The target was the DUF4439 domain-containing protein from Streptomonospora.

Target sequence: MTATPEDAEEFDTAEALQRALRAEHAAVYAYGYIGARSQDEDRRLRCYEYLDAHRGQRDTLKGELRERDAVPAAGESSYALPESDSGEALADYAVEVEDLTAQAYLELAAAPDSALRELALRSLQDATLRGMEWGADLPVFPGFPGGAPPAPDGG

Starting minibinder sequence: MGRRGRRERKRERRERNERRWEVFFQIAEILIELPPEYSSIVLEMLEEGYSLEEALEFLKEAKRELE

Here is the predicted structure of the unmutated complex.
Amino acid sequence: MTATPEDAEEFDTAEALQRALRAEHAAVYAYGYIGARSQDEDRRLRCYEYLDAHRGQRDTLKGELRERDAVPAAGESSYALPESDSGEALADYAVEVEDLTAQAYLELAAAPDSALRELALRSLQDATLRGMEWGADLPVFPGFPGGAPPAPDGG
Amino acid sequence: MGRRGRRERKRERRERNERRWEVFFQIAEILIELPPEYSSIVLEMLEEGYSLEEALEFLKEAKRELE
């Protein structure tokens, strides 16, 4: 038995799904960008693996939104990009999008639907594992939904 | 700030960040087993400045009390 909407502030599942979908759109774009610029073949293959995972999660979130009669948000026409194509800058970009992804799924995990909660927490774990794989200079988790991670000093 | 100091700070940040990811993974493992309000509580703790380690300890205690 769950409380009725009159008894408590209800969780906005569709908005949480949209936030996760926007994070997945950014990740799909980012991994395409990183893969195209990575010179190491093993790194390129990993990028394509992670791109495929994010595409799958994006498509799943679109399905969840459509089941709730919501229109899935479109991806942006452009995203902020790293200032260089160095291996370190590209890895930092990958970490940034996985951190954004993890934050969005933690927020989605507050949904009352148990299947959606499990999906969100599993997706959060997957994002953390991908972030650890890229490893270097991971920013502290952003404290603000929709905000960027703290930028490194300009060096 | 010299190159040695910058390289040392970078290594220390990397190691700290790797530990933070590991703690966050454990947080997710416990949250899967708990009611959904615990996810909201963890978010609130982090926004208030609690560390990931503090949130993990809170969740471990909550899990023990529910078992």

The structures and outcomes described here are a model's predictions, plausible but untested by experiment.

## Mutant 1: A28D

The A28D substitution, in the binder's first helix, was predicted to be neutral for affinity. Alanine had rested against target L124 and Q125; aspartate met L121 and Q125 and hydrogen-bonded to the latter. The pose shifted, bringing binder R13 and R20 to target D137 and L138 while binder W21 and F24 lost contacts. These gains and losses may have cancelled. The starting design remained the baseline, the best design so far.

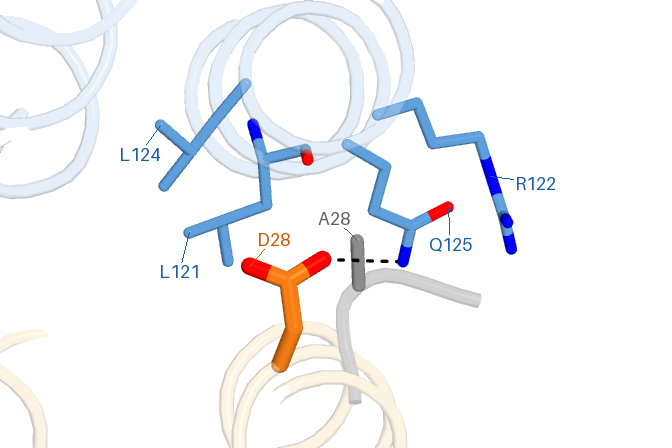
A28D, with the old side chain in gray, the new one in orange, and target L121, R122, L124 and Q125 in blue. Each close-up shows one of several predicted models, with close polar atoms joined by dashes; the discussion ignores those that don't recur across predictions.

## Mutant 2: K10P

With K10P in its first helix, the binder was expected to bind about equally well. The lysine's salt bridge to target E88 disappeared, proline found no lasting partner, and the pose moved. Since proline also tends to disrupt helices, this tolerance suggests that the interface depended little on this position. The baseline kept K10.

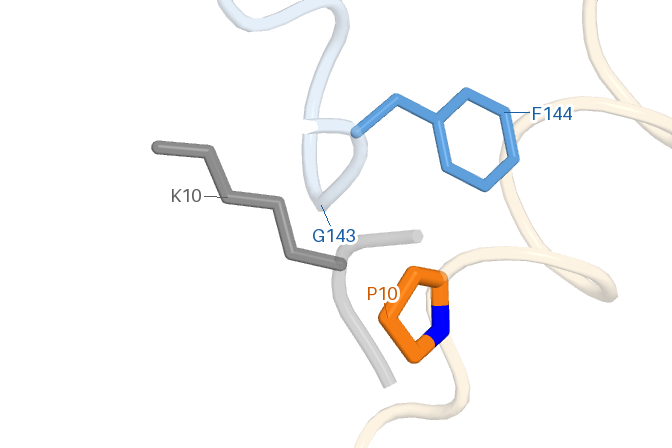
K10P near target G143 and F144, with the old binder superimposed on the new pose.

## Mutant 3: S40I

Introducing S40I into the second helix left predicted binding intact. Serine had only grazed target A110, whereas the larger, nonpolar isoleucine settled against it. However, the binder shifted and its F24 lost touch with target L106, perhaps trading one hydrophobic contact for another. The mutation was not kept.

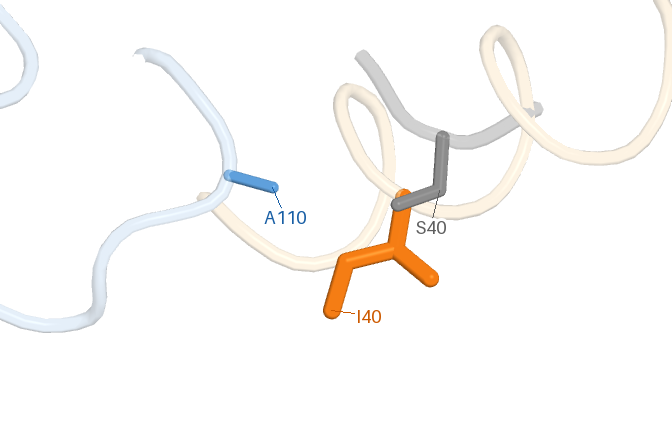
S40I beside target A110.

## Mutant 4: L31I

Variant L31I, modelled against the target, showed a loss in affinity. Leucine had reached from the first helix to target L121, but the mutant could not be placed reliably, so no new contacts explain the result. Isoleucine branches closer to the backbone, which may have suited this helical site less well. The baseline kept L31.

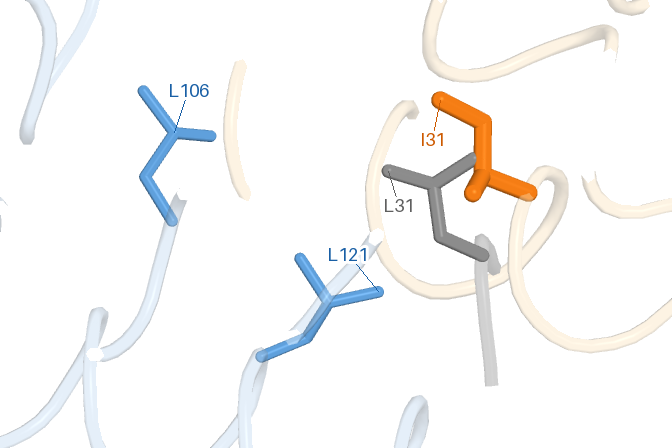
L31I with target L106 and L121.

## Mutant 5: F24W

F24W, also in the first helix, seemed to hurt binding in the model. Phenylalanine had lain against target L106; with tryptophan, the binder's placement was too uncertain to interpret. The larger double ring may have been hard to accommodate, though that is only an inference. The mutation was dropped.

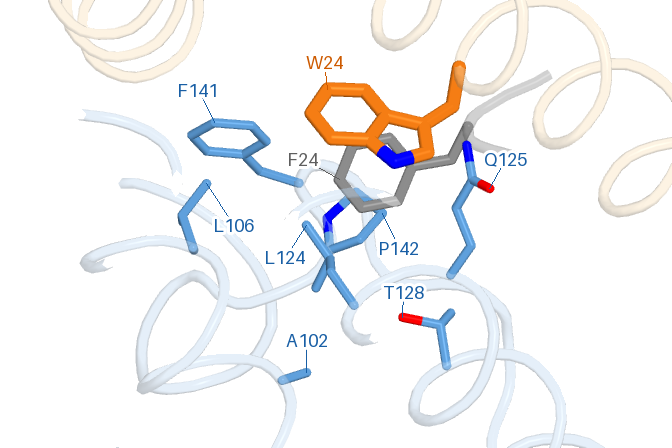
F24W among target residues including A102, L106, L124, Q125 and T128.

## Mutant 6: I32M

The computed effect of I32M, in the first helix, was favorable for binding. Both side chains touched target L121, but the pose adjusted and binder L46 gained a contact with target L106. Methionine is unbranched, flexible and more comfortable in a helix than isoleucine, which may have let the binder sit more snugly. This mutant became the baseline.

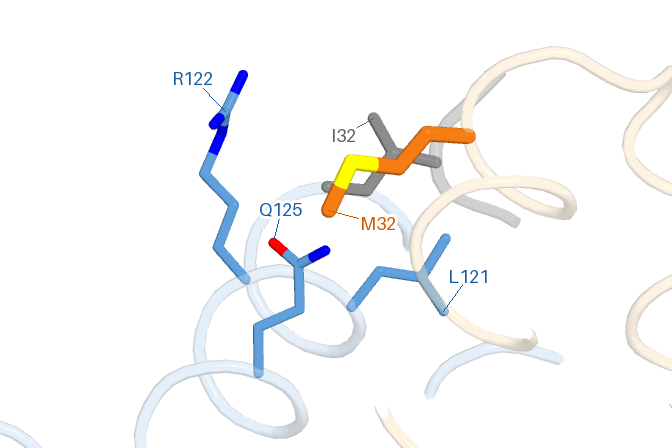
I32M with target L121, R122 and Q125.

## Mutant 7: F24M

The F24M substitution enhanced predicted affinity. In the new baseline, binder F24 touched target A102, Q103 and L124; methionine kept the two nonpolar partners, A102 and L124. The backbone of binder F25 gained a hydrogen bond to target Q125, although binder L46 left target L106. A slim, flexible chain probably fitted here more easily than a rigid ring, consistent with the F24W result. F24M was carried forward alongside I32M.

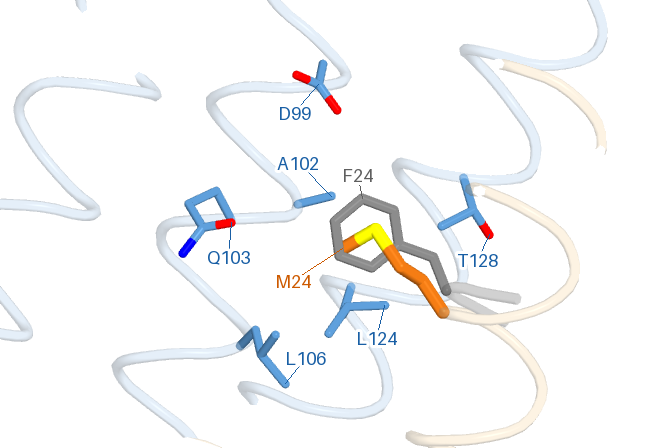
F24M among target D99, A102, Q103, L106, L124 and T128.

## Mutant 8: M32L

Once M32L was made, the binder was expected to bind better. Methionine now touched target L121 and R122, and leucine kept both while adding E118. Elsewhere, binder R14 formed a salt bridge with target E88. Charged residues have nonpolar stems, and leucine's forked tip may have covered those of E118 and R122 more fully. L32 replaced M32 in the baseline.

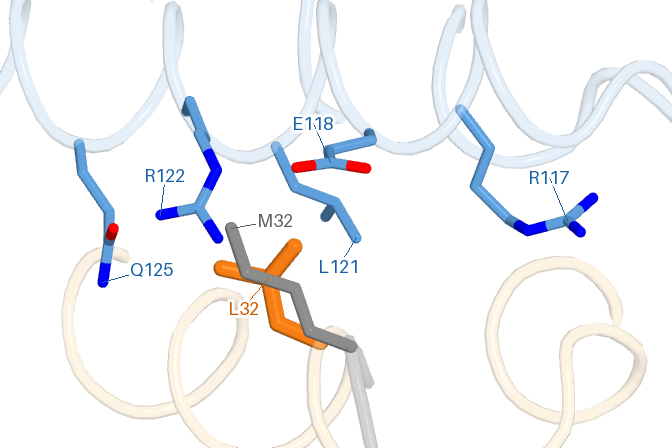
M32L with target R117, E118, L121, R122 and Q125.

## Mutant 9: R7H

Introducing R7H, early in the first helix, left modelled binding about where it was. Arginine had only brushed target D153. Histidine hydrogen-bonded to the backbone of target V140 and leaned on F141, a loop residue. Contacts with a potentially mobile loop may have been worth little, and the baseline kept R7.

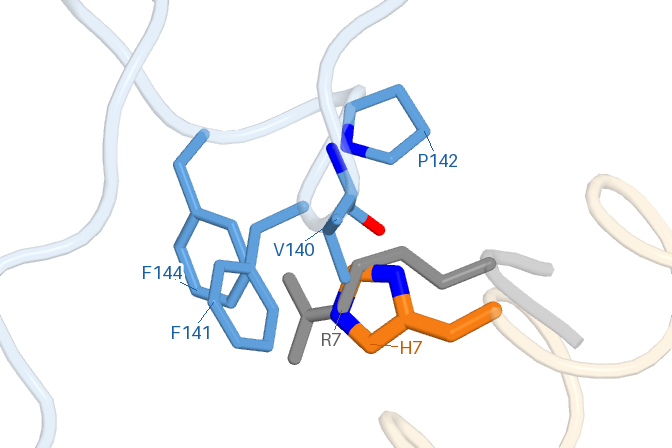
R7H near target V140, F141, P142 and F144, with the old binder superimposed on the new pose.

## Mutant 10: I27W

Variant I27W came out with a predicted loss in affinity. This first-helix isoleucine had scarcely reached target L106, whereas tryptophan made full contact, and binder L43 also came against that leucine. The added contacts do not explain the loss, a reminder that touching more of the target need not help. I27 stayed in the baseline.

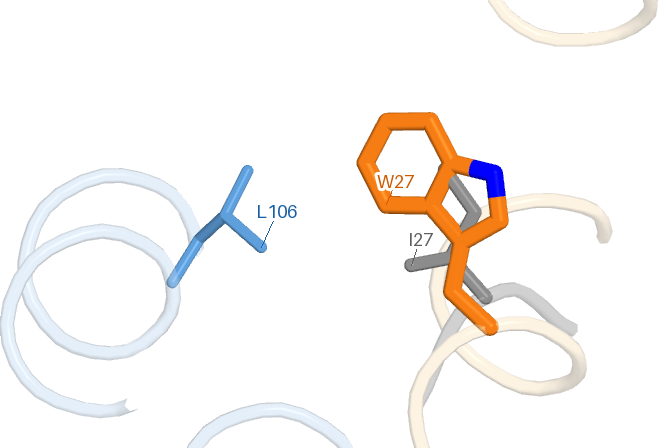
I27W beside target L106.

## Mutant 11: M24Y

M24Y appeared to weaken modelled binding. Tyrosine touched the same target residues as methionine did in the current baseline: A102, L106 and L124. The pose moved, however, and although binder W21, F25 and A28 each gained a neighbor, the hydrogen bonds from W21 to target D99 and from the F25 backbone to target Q125 were lost. The ring may have pushed the helix out of its preferred seat. M24 was retained.

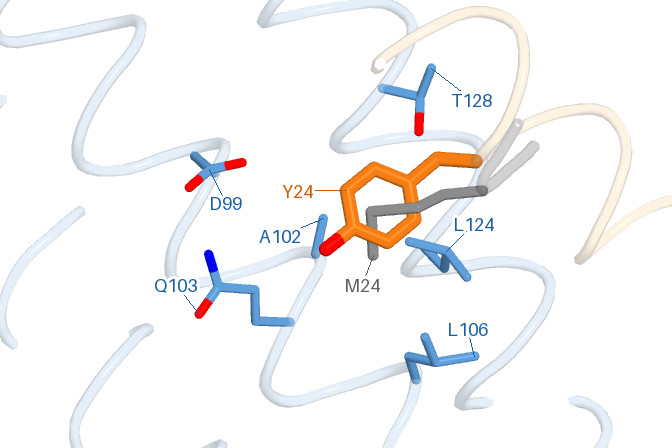
M24Y among target D99, A102, Q103, L106, L124 and T128.

## Mutant 12: P36V

The predicted effect of P36V was neutral for binding. At the start of the second helix, proline and valine each lay against target R117. Both are compact and nonpolar, so either presumably offered enough surface for the arginine's stem. The baseline was unchanged.

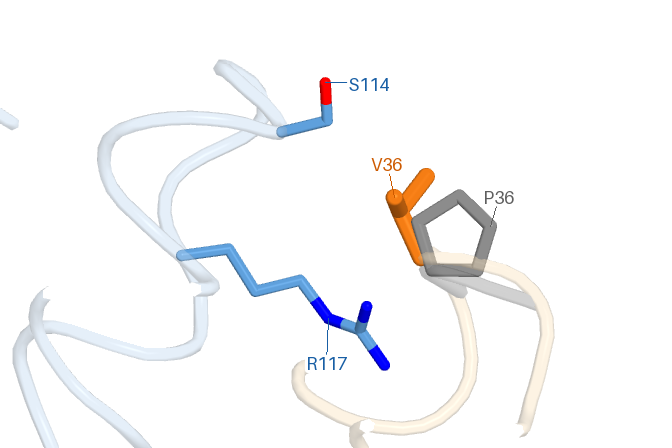
P36V with target S114 and R117.

## Mutant 13: W21V

The W21V substitution sharply reduced predicted affinity. From the first helix, tryptophan had spanned target V95, D99, T128, G131 and M132 and hydrogen-bonded to D99. Valine reached only T128 and M132. Binder E22 and M24 also lost contact with target M132 and L106, respectively, and the hydrogen bond from the binder's F25 backbone to target Q125 disappeared. Target G131, having no side chain, probably left a hollow that valine was too short to fill. The mutation was discarded.

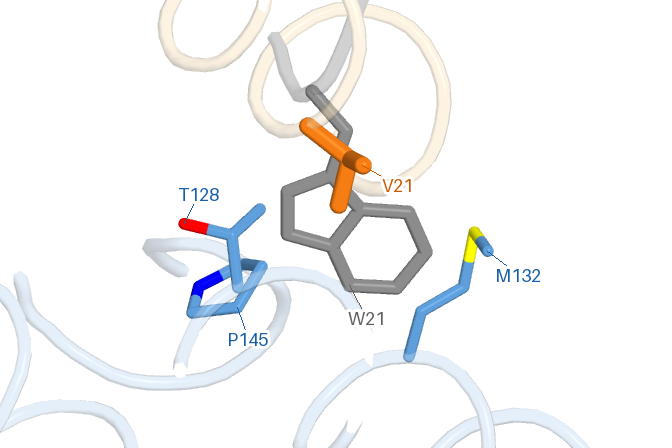
W21V near target T128, M132 and P145, with the old binder superimposed on the new pose.

## Mutant 14: W21F

With W21F, the binder was predicted to bind better. Phenylalanine kept all of tryptophan's neighbors and added target E98, despite giving up the hydrogen bond to D99. Binder N17 and A28 gained contacts with target V95 and L124, while binder E22 and M24 lost some of theirs. Read alongside W21V, this suggests that filling the site with a well-fitting ring mattered more than the hydrogen bond. F21 joined M24 and L32 in the baseline.

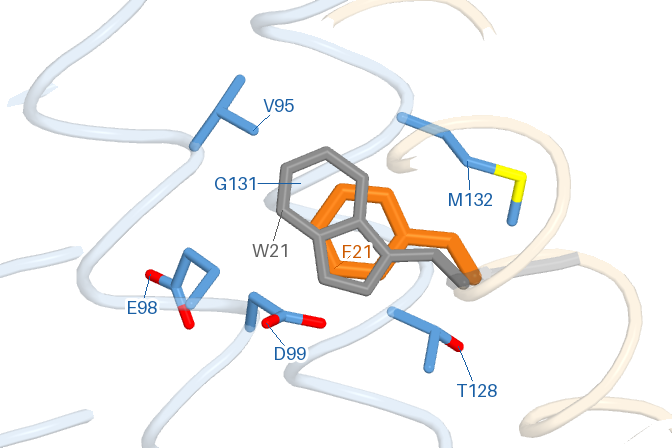
W21F among target V95, E98, D99, T128, G131 and M132.

## Mutant 15: F25Y

Introducing F25Y, one turn further along the first helix, preserved predicted binding. Both rings lay across target Q125 and L129. The backbone hydrogen bond to Q125 was lost and the new hydroxyl gained no partner, so the shared ring contacts seem to have been sufficient. The baseline kept F25.

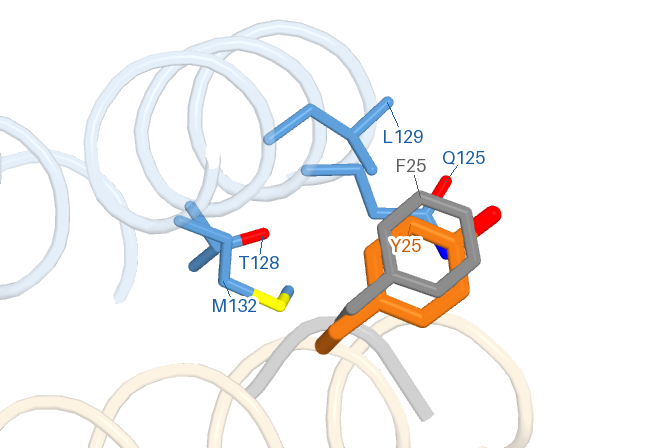
F25Y with target Q125, T128, L129 and M132.

## Mutant 16: L32F

Variant L32F showed essentially no change in computed affinity. Phenylalanine covered target E118, L121 and R122 just as leucine had, and binder M24 regained contact with target L124. Position 32 apparently had room for a ring but gained nothing from the extra bulk. L32 was retained.

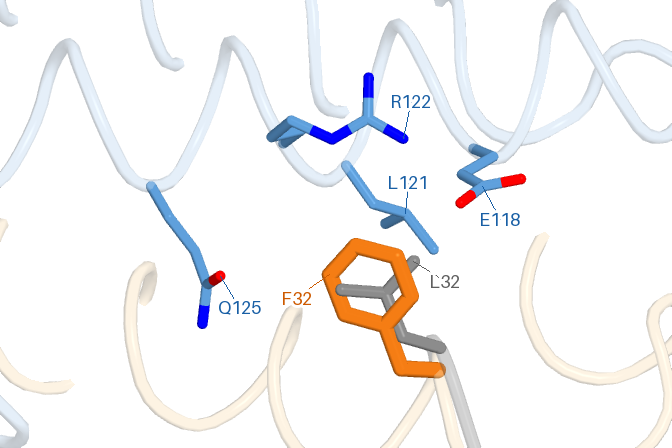
L32F with target E118, L121, R122 and Q125.

## Mutant 17: F25H

F25H seemed not to matter for predicted binding. Histidine stayed against target Q125 and L129 and also reached T128, hydrogen-bonding there while the backbone bond to Q125 lapsed. Binder A28 lost contact with target L121. This partly polar patch appeared to accept rings of differing polarity, and the baseline stayed as it was.

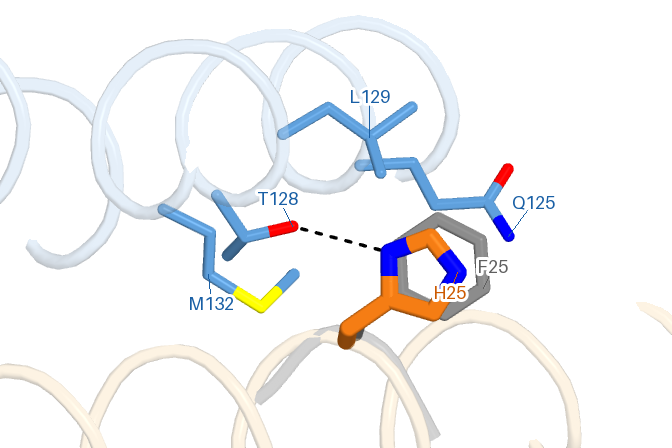
F25H with target Q125, T128, L129 and M132.

## Mutant 18: L43I

The modelled effect of L43I, in the second helix, was neutral for binding. Leucine had touched target E107 and A110; isoleucine kept A110 and exchanged E107 for L106. The same swap had been unfavorable at binder position 31, so shape was probably less constrained here. The mutation was not carried forward.

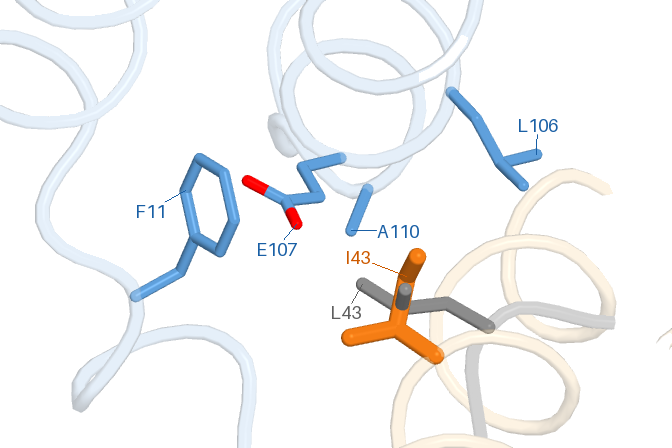
L43I with target F11, L106, E107 and A110.

## The resulting design

The best design overall was mutant 14, which differed from the start by W21F, F24M and I32L and was predicted to bind far better.

Final sequence: MGRRGRRERKRERRERNERRFEVMFQIAEILLELPPEYSSIVLEMLEEGYSLEEALEFLKEAKRELE

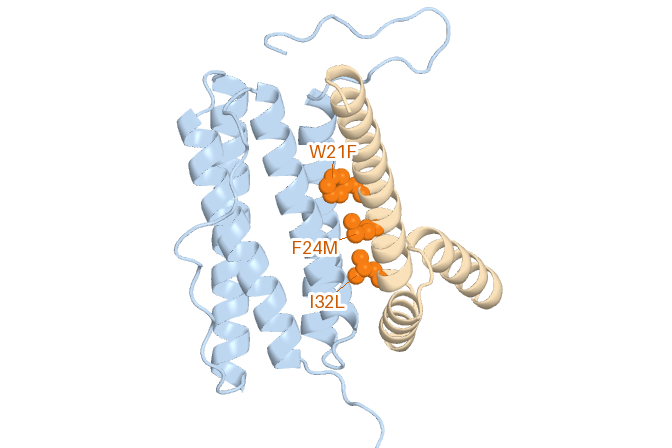
The whole final complex, with the target in pale blue, the binder in pale orange, and the side chains that differ from the start as orange spheres.

## What the target wants from a binder

The predictions favored a mostly nonpolar face on the binder's first helix, with side chains matched in shape to the target's helices. Position 21 did best with phenylalanine, lying between target V95, E98 and D99 and target T128, G131 and M132. Position 24 preferred flexible methionine beside target A102. Leucines at 31 and 32 suited target L121, with phenylalanine an equal alternative at 32. Position 25 accepted phenylalanine, tyrosine or histidine over target Q125 and L129.

Around this core in the final model, binder R13, R14 and R20 formed salt bridges with the target's acidic E88, D92 and D99, although these arginines were never mutated. Binder P36, L43 and L46 added contacts from the second helix. The mutations tried at binder positions 7, 10, 28, 36, 40 and 43 made little predicted difference.

The predictions argued against shrinking binder position 21 to valine, placing aromatic rings at 24 or tryptophan at 27, and using isoleucine at 31 or 32. Overall, they favored a close fit at 21, 24 and 32 over added bulk or extra hydrogen bonds.